Scientist: The target is a DNA-binding protein from Actinomycetota: MTSPRDRAGGGDLPSGIGRPATRALEQAGITTLAAVSRHSAKELLALHGLGPKAIRVLTESLGERGLGFRVEDFQGTTP

The starting nanobody is: EVQLVESGGGLVQPGGSLRLSCAASGFTFFLPMSGWFRQAPGQEREFVAAIDVNGVNTDYSDSAEGRFTISRDNAKNTVYLQMNSLKPEDTGVYFCARNFFQDTGEILIVWGQGTQVTVSS

Backbone model:
């Protein structure tokens, strides 16, 4: 259950990602879960201040809304 | 360590169907993206399909679109490839691949050993 404060303002980013991750997303112009879903997890992890813990929290919030990350190519690796 | 166990390959006639499975085991629980690749003898490995961690977004190669469906069951930590209307050109070894985000921030790609699919007239 998200609190009313988690939904206040111009976005619905979950508070559990912390201030550094929130700042990183906002600086990239990403203020809603819908906007998050247009990016791959790899692209988001590359933002300064956004780490694997934040990605895990975003994954859960996206799933609650029927959303996922953009799919990316598996590049540079062969068996 | 994380290990991928593929199954479901075999010999089928053209027009047939197979369902491939890729179960993950090990100590990781975060698999942001999973996919299937294939390799025919003498060819480079080629992309077939990919799916995101929540099972919402998918991507397919031109040859797979319309005939193959990737899906996942996160409770079983398993990814599937349903292959319908199989053709001789689909013959090859099918590999499961998954990305892991480690707590260190590293992204690792793990590949399965492959499962043979043979479509012969």
């Amino acid at each position: 259950m998200t609190s009313p404060r988690d939904r206040a303002g111009g976005g619905d980013l979950p508070s559990g990602i912390g201030r550094p991750a929130t700042r990183a997303l906002e600086q990239a112009g990403i203020t809603t879960l819908a906007a998050v879903s247009r990016h791959s997890a790899k692209e988001l992890l590359a933002l300064h201040g956004l780490g694997p813990k934040a990605i895990r929290v975003l994954t859960e919030s996206l799933g609650e809304r029927g959303l996922g990350f953009r799919v990316e190519d598996f590049q540079g690796t062969t068996p | 360590e994380v290990q991928l166990v593929e199954s479901g390959g075999g010999l089928v006639q053209p027009g047939g169907s197979l369902r491939l499975s890729c179960a993950a085991s090990g100590f990781t629980f975060f698999l942001p993206m999973s996919g299937w690749f294939r390799q025919a003898p003498g060819q480079e490995r080629e992309f077939v399909a990919a799916i995101d961690v929540n099972g919402v977004n998918t991507d397919y190669s031109d040859s797979a679109e319309g005939r193959f469906t990737i899906s996942r069951d996160n409770a079983k930590n398993t990814v599937y490839l349903q292959m319908n209307s199989l053709k001789p050109e689909d013959t090859g070894v099918y590999f499961c691949a998954r990305n892991f985000f480690q707590d260190t921030g590293e992204i690792l790609i793990v590949w399965g050993q492959g499962t043979q699919v043979t479509v012969s007239s």

All structures and binding effects here are computed predictions, not measurements.

What happens with the binder mutations Pro32Leu in CDR1 and Ile109Thr in CDR3?

Colleague: Predicted affinity increases, and this variant becomes the reference. Leu32 rests against target Ala41, which proline only grazed. Thr109 gives up isoleucine's packing against target Phe74 and Thr77, while binder Phe101 shifts from target Ile55 to Gly51 and Pro52. Leucine's longer hydrophobic reach may help, but the mutations' effects cannot be separated.

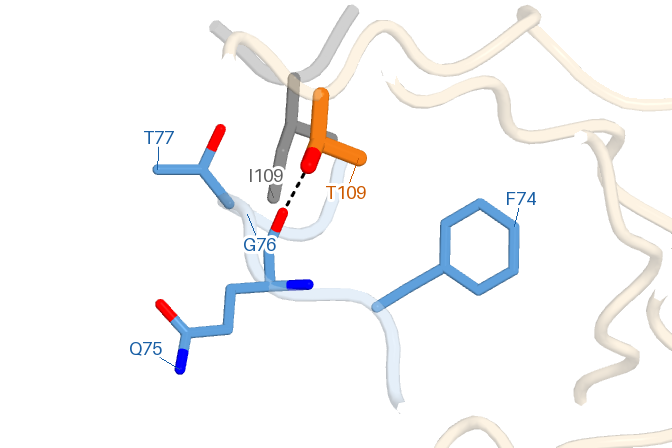
Ile109Thr, old side chain gray and new orange, with target Phe74, Gln75, Gly76 and Thr77 in blue. Only one of the repeated predictions is pictured each time, with dashes for its possible hydrogen bonds; only those that persist from model to model count as bonds in the text.

Scientist: What about Ala50Tyr and Asn54Val, both in CDR2?

Colleague: Predicted affinity is far lower. No reliable binding pose emerges, so explanations are inferences from the reference. There, Asn54 hydrogen-bonds to the target backbone at Thr59 and Leu67, which valine's side chain cannot do. Tyrosine may also crowd target Val71 and Phe74.

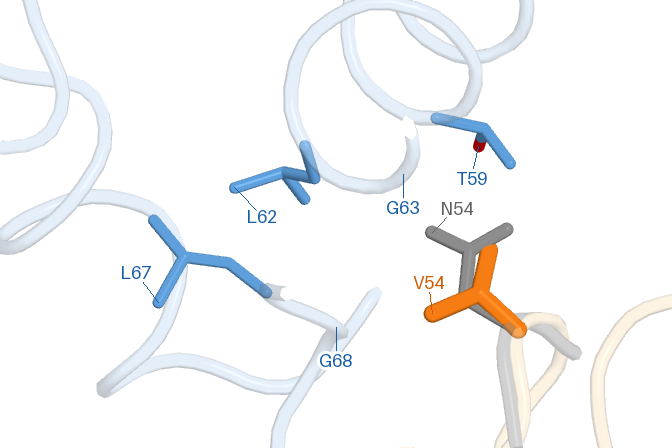
Asn54Val, laid onto the reference pose, near target Thr59, Gly63 and Leu67.

Scientist: And Ala50Tyr paired with Leu32Val?

Colleague: The modelled interface deteriorates sharply, leaving no dependable pose. Valine may fall short of target Ala41, which leucine reaches. Ala50 just brushes target Val71 and Phe74, and both variants with tyrosine there fare badly, suggesting limited room, though neither isolates it.

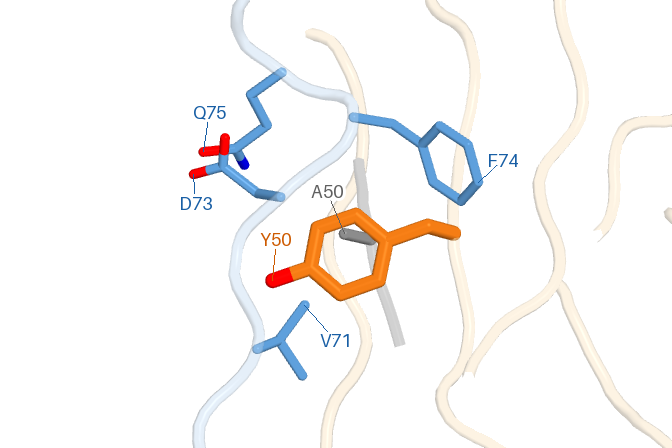
Ala50Tyr beside target Val71, Asp73, Phe74 and Gln75.

Scientist: How do Asp52Met in CDR2 and Asn99Ile in CDR3 fare?

Colleague: The pair is predicted to be very damaging. In the reference, Asp52 lies against target Gly68, and Asn99 against target Phe74. Both mutations put hydrophobic groups where polar ones may fit better, but the new contacts are too uncertain to tell.

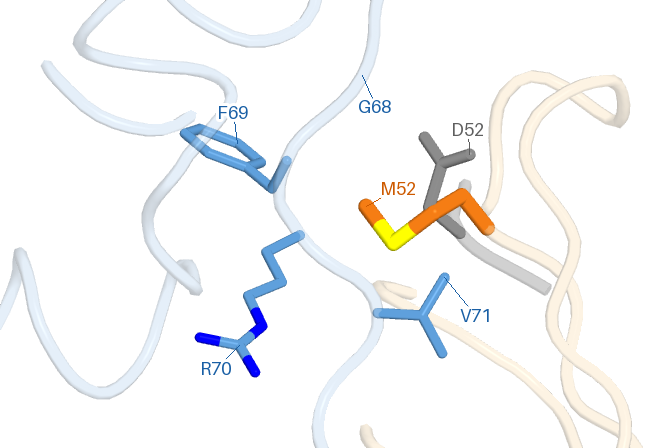
Asp52Met with target Gly68, Phe69, Arg70 and Val71.

Scientist: What do Asn57Val in CDR2 and Phe101His in CDR3 do?

Colleague: This variant is predicted to bind much more weakly, with no settled orientation. Valine lacks the amide that likely supports Asn57's hydrogen bonds to the target backbone at Gly68 and Phe69. Histidine is more polar than phenylalanine and may suit the target's nonpolar Leu45, Gly51 and Pro52 less well.

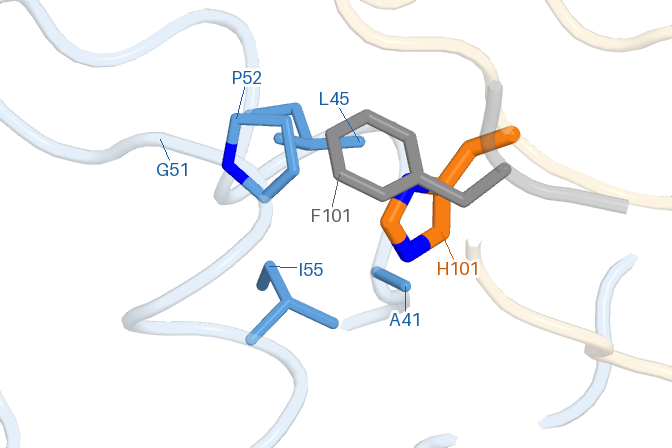
Phe101His among target Leu45, Gly51, Pro52 and Ile55.

Scientist: Suppose the mutations are Leu32Phe and Asn54Met.

Colleague: Predicted affinity decreases steeply, and the binder cannot be placed reliably. Phenylalanine may be too bulky for leucine's spot against target Ala41. Methionine is flexible, but a poor substitute for an amide that bonds to the target backbone at Thr59 and Leu67.

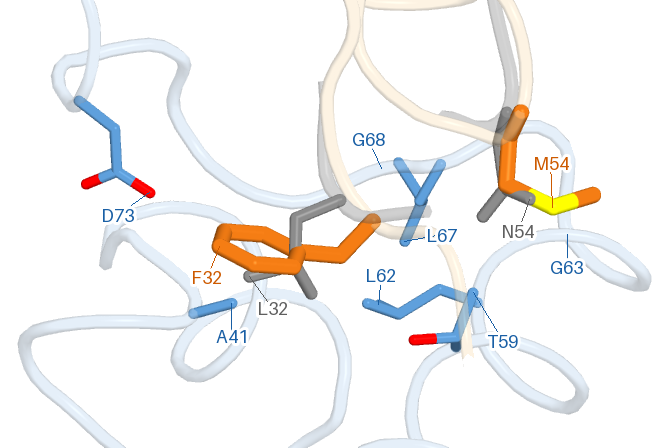
Asn54Met and Leu32Phe with target Ala41, Thr59, Gly63 and Leu67.

Scientist: What about Val56Leu and Thr58Leu in CDR2?

Colleague: Predicted affinity is much lower, with no trustworthy pose. Val56 sits against the target loop at Gly66 and Leu67, while Thr58 hardly reaches target Val71. Both branch close to the backbone, so leucines might alter CDR2's shape, but the contacts alone don't explain so large a loss.

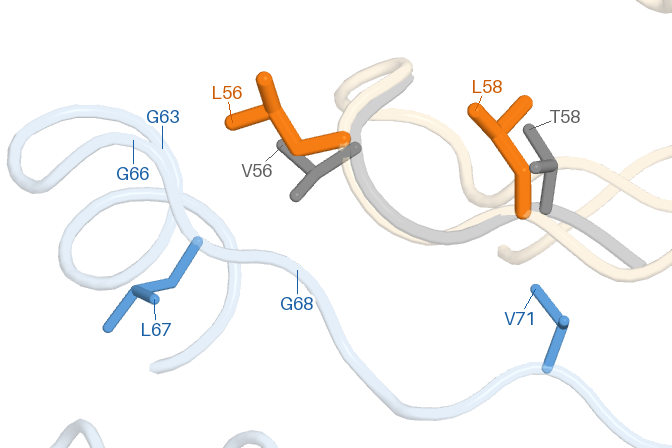
Val56Leu and Thr58Leu near target Gly66, Leu67 and Val71.

Scientist: And Phe30Arg in CDR1 with Asn57Phe?

Colleague: The modelled interface deteriorates severely, and no clear arrangement remains. Phe30 lies against target Arg56 and Thr59, so arginine could bring like charges together. Phenylalanine at 57 adds bulk and has no side-chain hydrogen bonds to offer target Gly68 and Phe69.

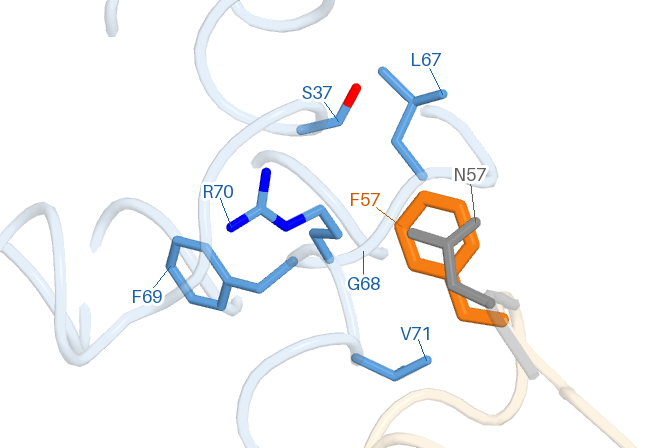
Asn57Phe beside target Leu67, Gly68, Phe69 and Arg70.

Scientist: What comes of Asp52Arg and Val53Tyr, neighbours in CDR2?

Colleague: They are predicted to be highly damaging, leaving the pose unresolved. Asp52 fits against target Gly68, and Val53 skims target Thr59. Both replacements are much larger, and one reverses a charge, so they may push CDR2 away from the target backbone.

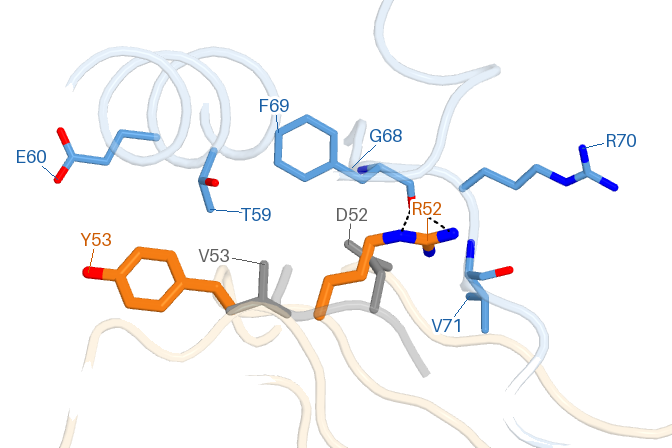
Asp52Arg and Val53Tyr with target Thr59, Gly68, Phe69 and Arg70.

Scientist: How about Asn54Leu with Val56Leu?

Colleague: Predicted affinity decreases greatly, without a credible pose. Leucine is about asparagine's size but cannot reproduce its hydrogen bonds, hinting that position 54 needs polarity. Val56Leu, beside target Gly66 and Leu67, could also be responsible.

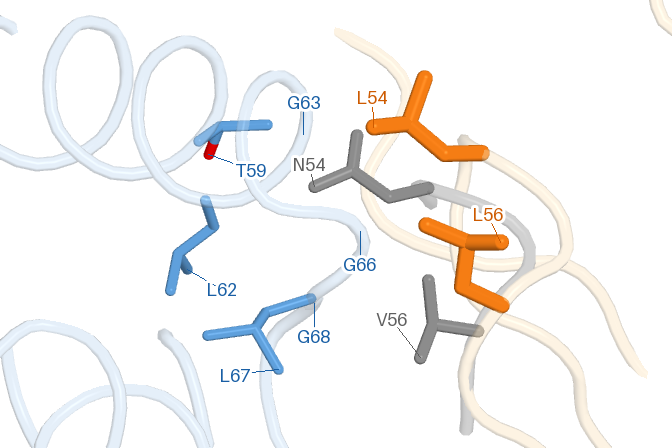
Asn54Leu and Val56Leu near target Thr59, Gly63, Gly66 and Leu67.

Scientist: What about Gly35Tyr in CDR1 and Phe101Asp?

Colleague: The nanobody is predicted to bind far more weakly, and its placement is uncertain. Aspartate would put a charge against target Leu45 and Pro52, where shedding its water is probably costly. Gly35 is at the edge of contact with target Phe74 and may leave no space for a ring.

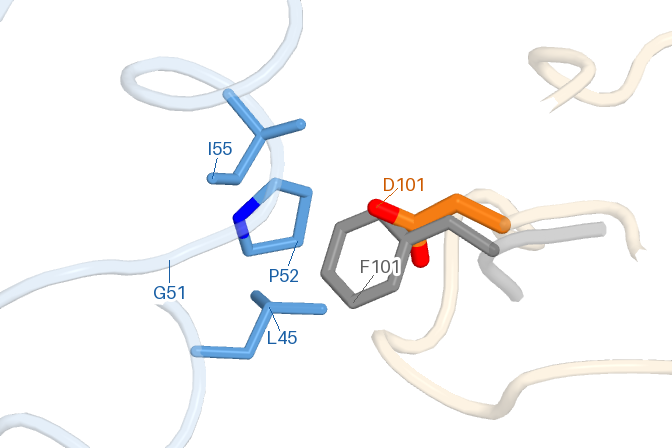
Phe101Asp, laid onto the reference pose, with target Leu45, Gly51, Pro52 and Ile55.

Scientist: And Ala97Leu with Ile107Arg, both in CDR3?

Colleague: They are predicted to be tolerated, with little net change, so the reference stays. Leu97 keeps target Phe74 and adds Thr77, while Arg107 keeps target Lys42 but loses Leu45. Binder Leu32, Asn99 and Phe101 lose their contacts with target Ala41, Phe74 and Gly51, respectively. Gains and losses may cancel.

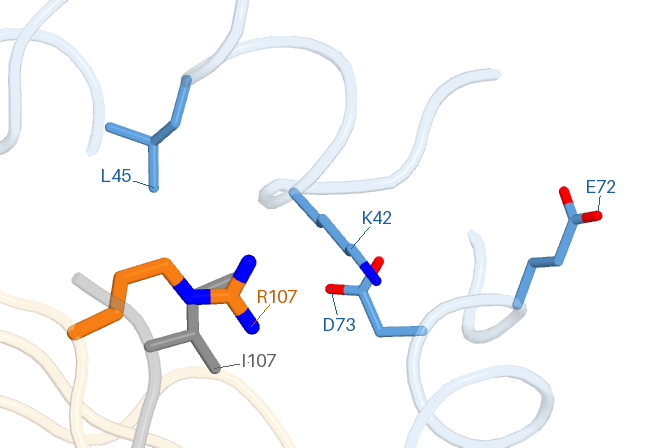
Ile107Arg with target Lys42, Leu45, Glu72 and Asp73.

Scientist: What happens with Phe30Gln and Asn99Gln?

Colleague: Predicted affinity is far higher, making this the reference. Gln99, one carbon longer than asparagine, retains target Phe74 and hydrogen-bonds to target Thr77. Binder Phe37 also gains Thr77, and binder Ala50 settles against target Val71 and Phe74. Gln30 only grazes target Arg56 and Thr59, where phenylalanine packed, and binder Asp103 loses its salt bridge to Arg56. The closer fit around Phe74 and Thr77 may outweigh those losses, though neither mutation can be credited alone.

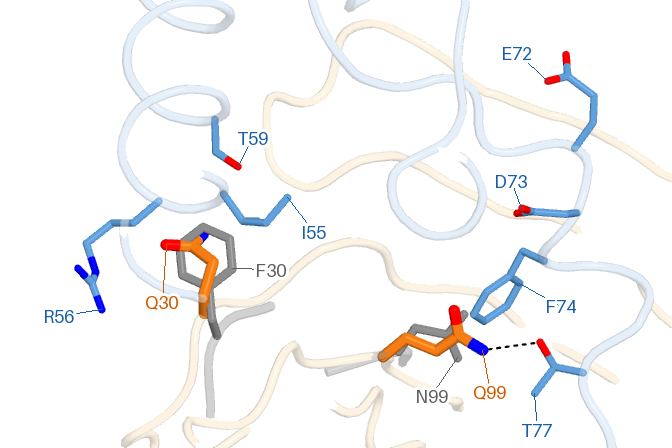
Phe30Gln and Asn99Gln with target Arg56, Thr59, Phe74 and Thr77.

Scientist: What about Asp59Ser in CDR2 and Gln102Ile in CDR3?

Colleague: Predicted affinity decreases, so neither is kept. Serine removes a negative charge near target Glu72 and touches Val71 instead, which looks favorable. However, binder Ala50 loses target Phe74, and binder Phe47 moves from target Gln75 to Asp73. Ile102 finds no lasting contact, whereas glutamine brushed target Pro52. These shifts may cost more than easing the repulsion gains.

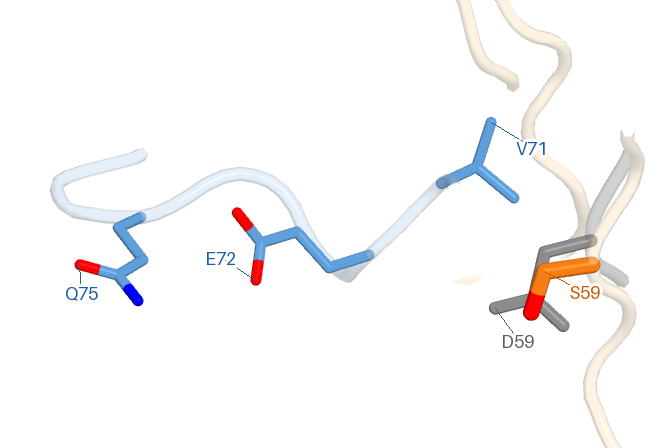
Asp59Ser beside target Val71, Glu72 and Gln75.

Scientist: How do Asp52Ile and Asn54Gly fare?

Colleague: The modelled interface deteriorates drastically, with no convincing pose. Isoleucine puts a branched hydrocarbon where aspartate meets target Gly68. Glycine removes the side chain that touches target Gly63 and bonds to the backbone of Thr59 and Leu67, and it may loosen CDR2.

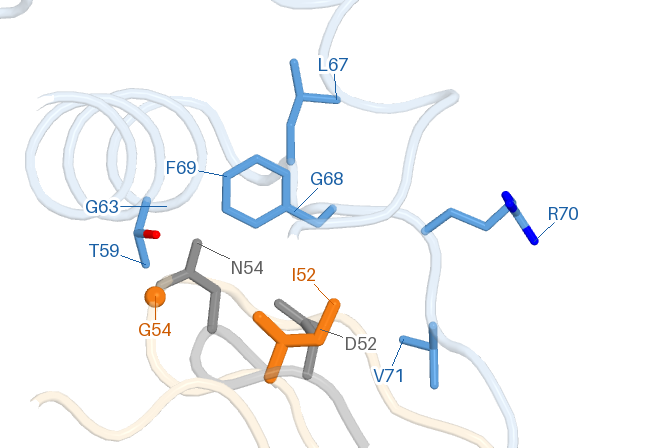
Asn54Gly and Asp52Ile with target Thr59, Gly63, Leu67 and Gly68.

Scientist: And Met33Ala in CDR1 with Phe101Leu?

Colleague: This variant is predicted to bind more tightly and becomes the reference. Ala33 keeps methionine's contact with target Phe74 but gives up Val71. Leu101 holds target Leu45 and Pro52 and trades Gly51 for Ile55, while binder Gln30 gains a hydrogen bond to target Thr59. Smaller nonpolar side chains may let the surfaces fit better, though their separate contributions are unknown.

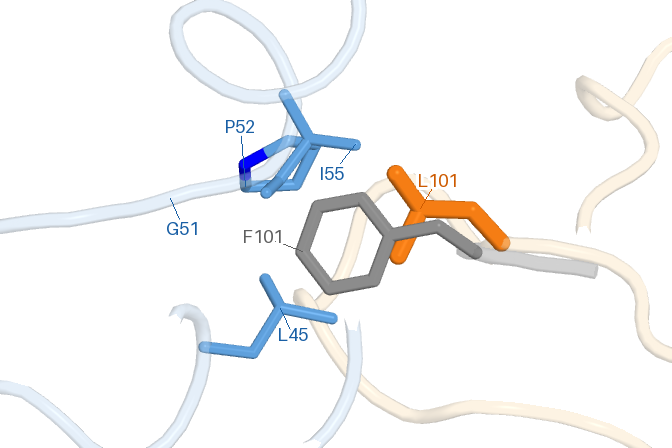
Phe101Leu among target Leu45, Gly51, Pro52 and Ile55.

Scientist: Which design is best overall?

Colleague: That last variant, carrying Phe30Gln, Pro32Leu, Met33Ala, Asn99Gln, Phe101Leu and Ile109Thr. Its predicted affinity is far higher than the starting nanobody's, and its interface is modelled with confidence. Its sequence is: EVQLVESGGGLVQPGGSLRLSCAASGFTFQLLASGWFRQAPGQEREFVAAIDVNGVNTDYSDSAEGRFTISRDNAKNTVYLQMNSLKPEDTGVYFCARQFLQDTGEILTVWGQGTQVTVSS

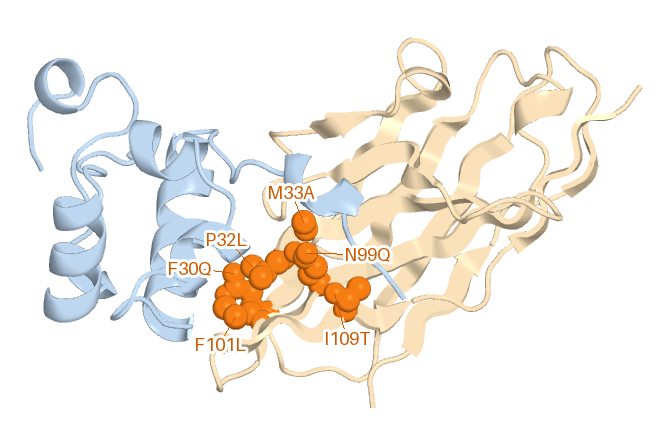
The final complex, target pale blue and binder pale orange, with side chains that differ from the start as orange spheres.

Scientist: So what does this target want from a binder?

Colleague: The predictions favor short polar side chains in CDR2. Binder Asp52, Asn54 and Asn57 together hydrogen-bond to the target backbone at Thr59, Leu67, Gly68 and Phe69, with the binder's compact Val53 and Val56 packing alongside.

Around target Phe74, they favor alanine at binder positions 33 and 50 and glutamine at 99, although its hydrogen bond to Thr77 does not persist in the final model. Position 97 accepts alanine or leucine. The binder's Thr109 and framework Phe37, Arg45, Phe47 and Trp111 cover the target's tail through Pro79.

Against the target helices, they favor medium aliphatic side chains: Leu32 on target Ala41, Leu101 on target Leu45, Pro52 and Ile55, and Ile107 on target Lys42 and Leu45. Binder Gln30 supplies a polar partner for target Thr59.

The predictions argue against stripping CDR2 of its hydrogen-bonding groups, adding bulk at binder positions 35, 50, 52, 53 or 56, and putting polarity or charge at 101. Because every mutation comes paired with another, these preferences for individual positions remain inferences.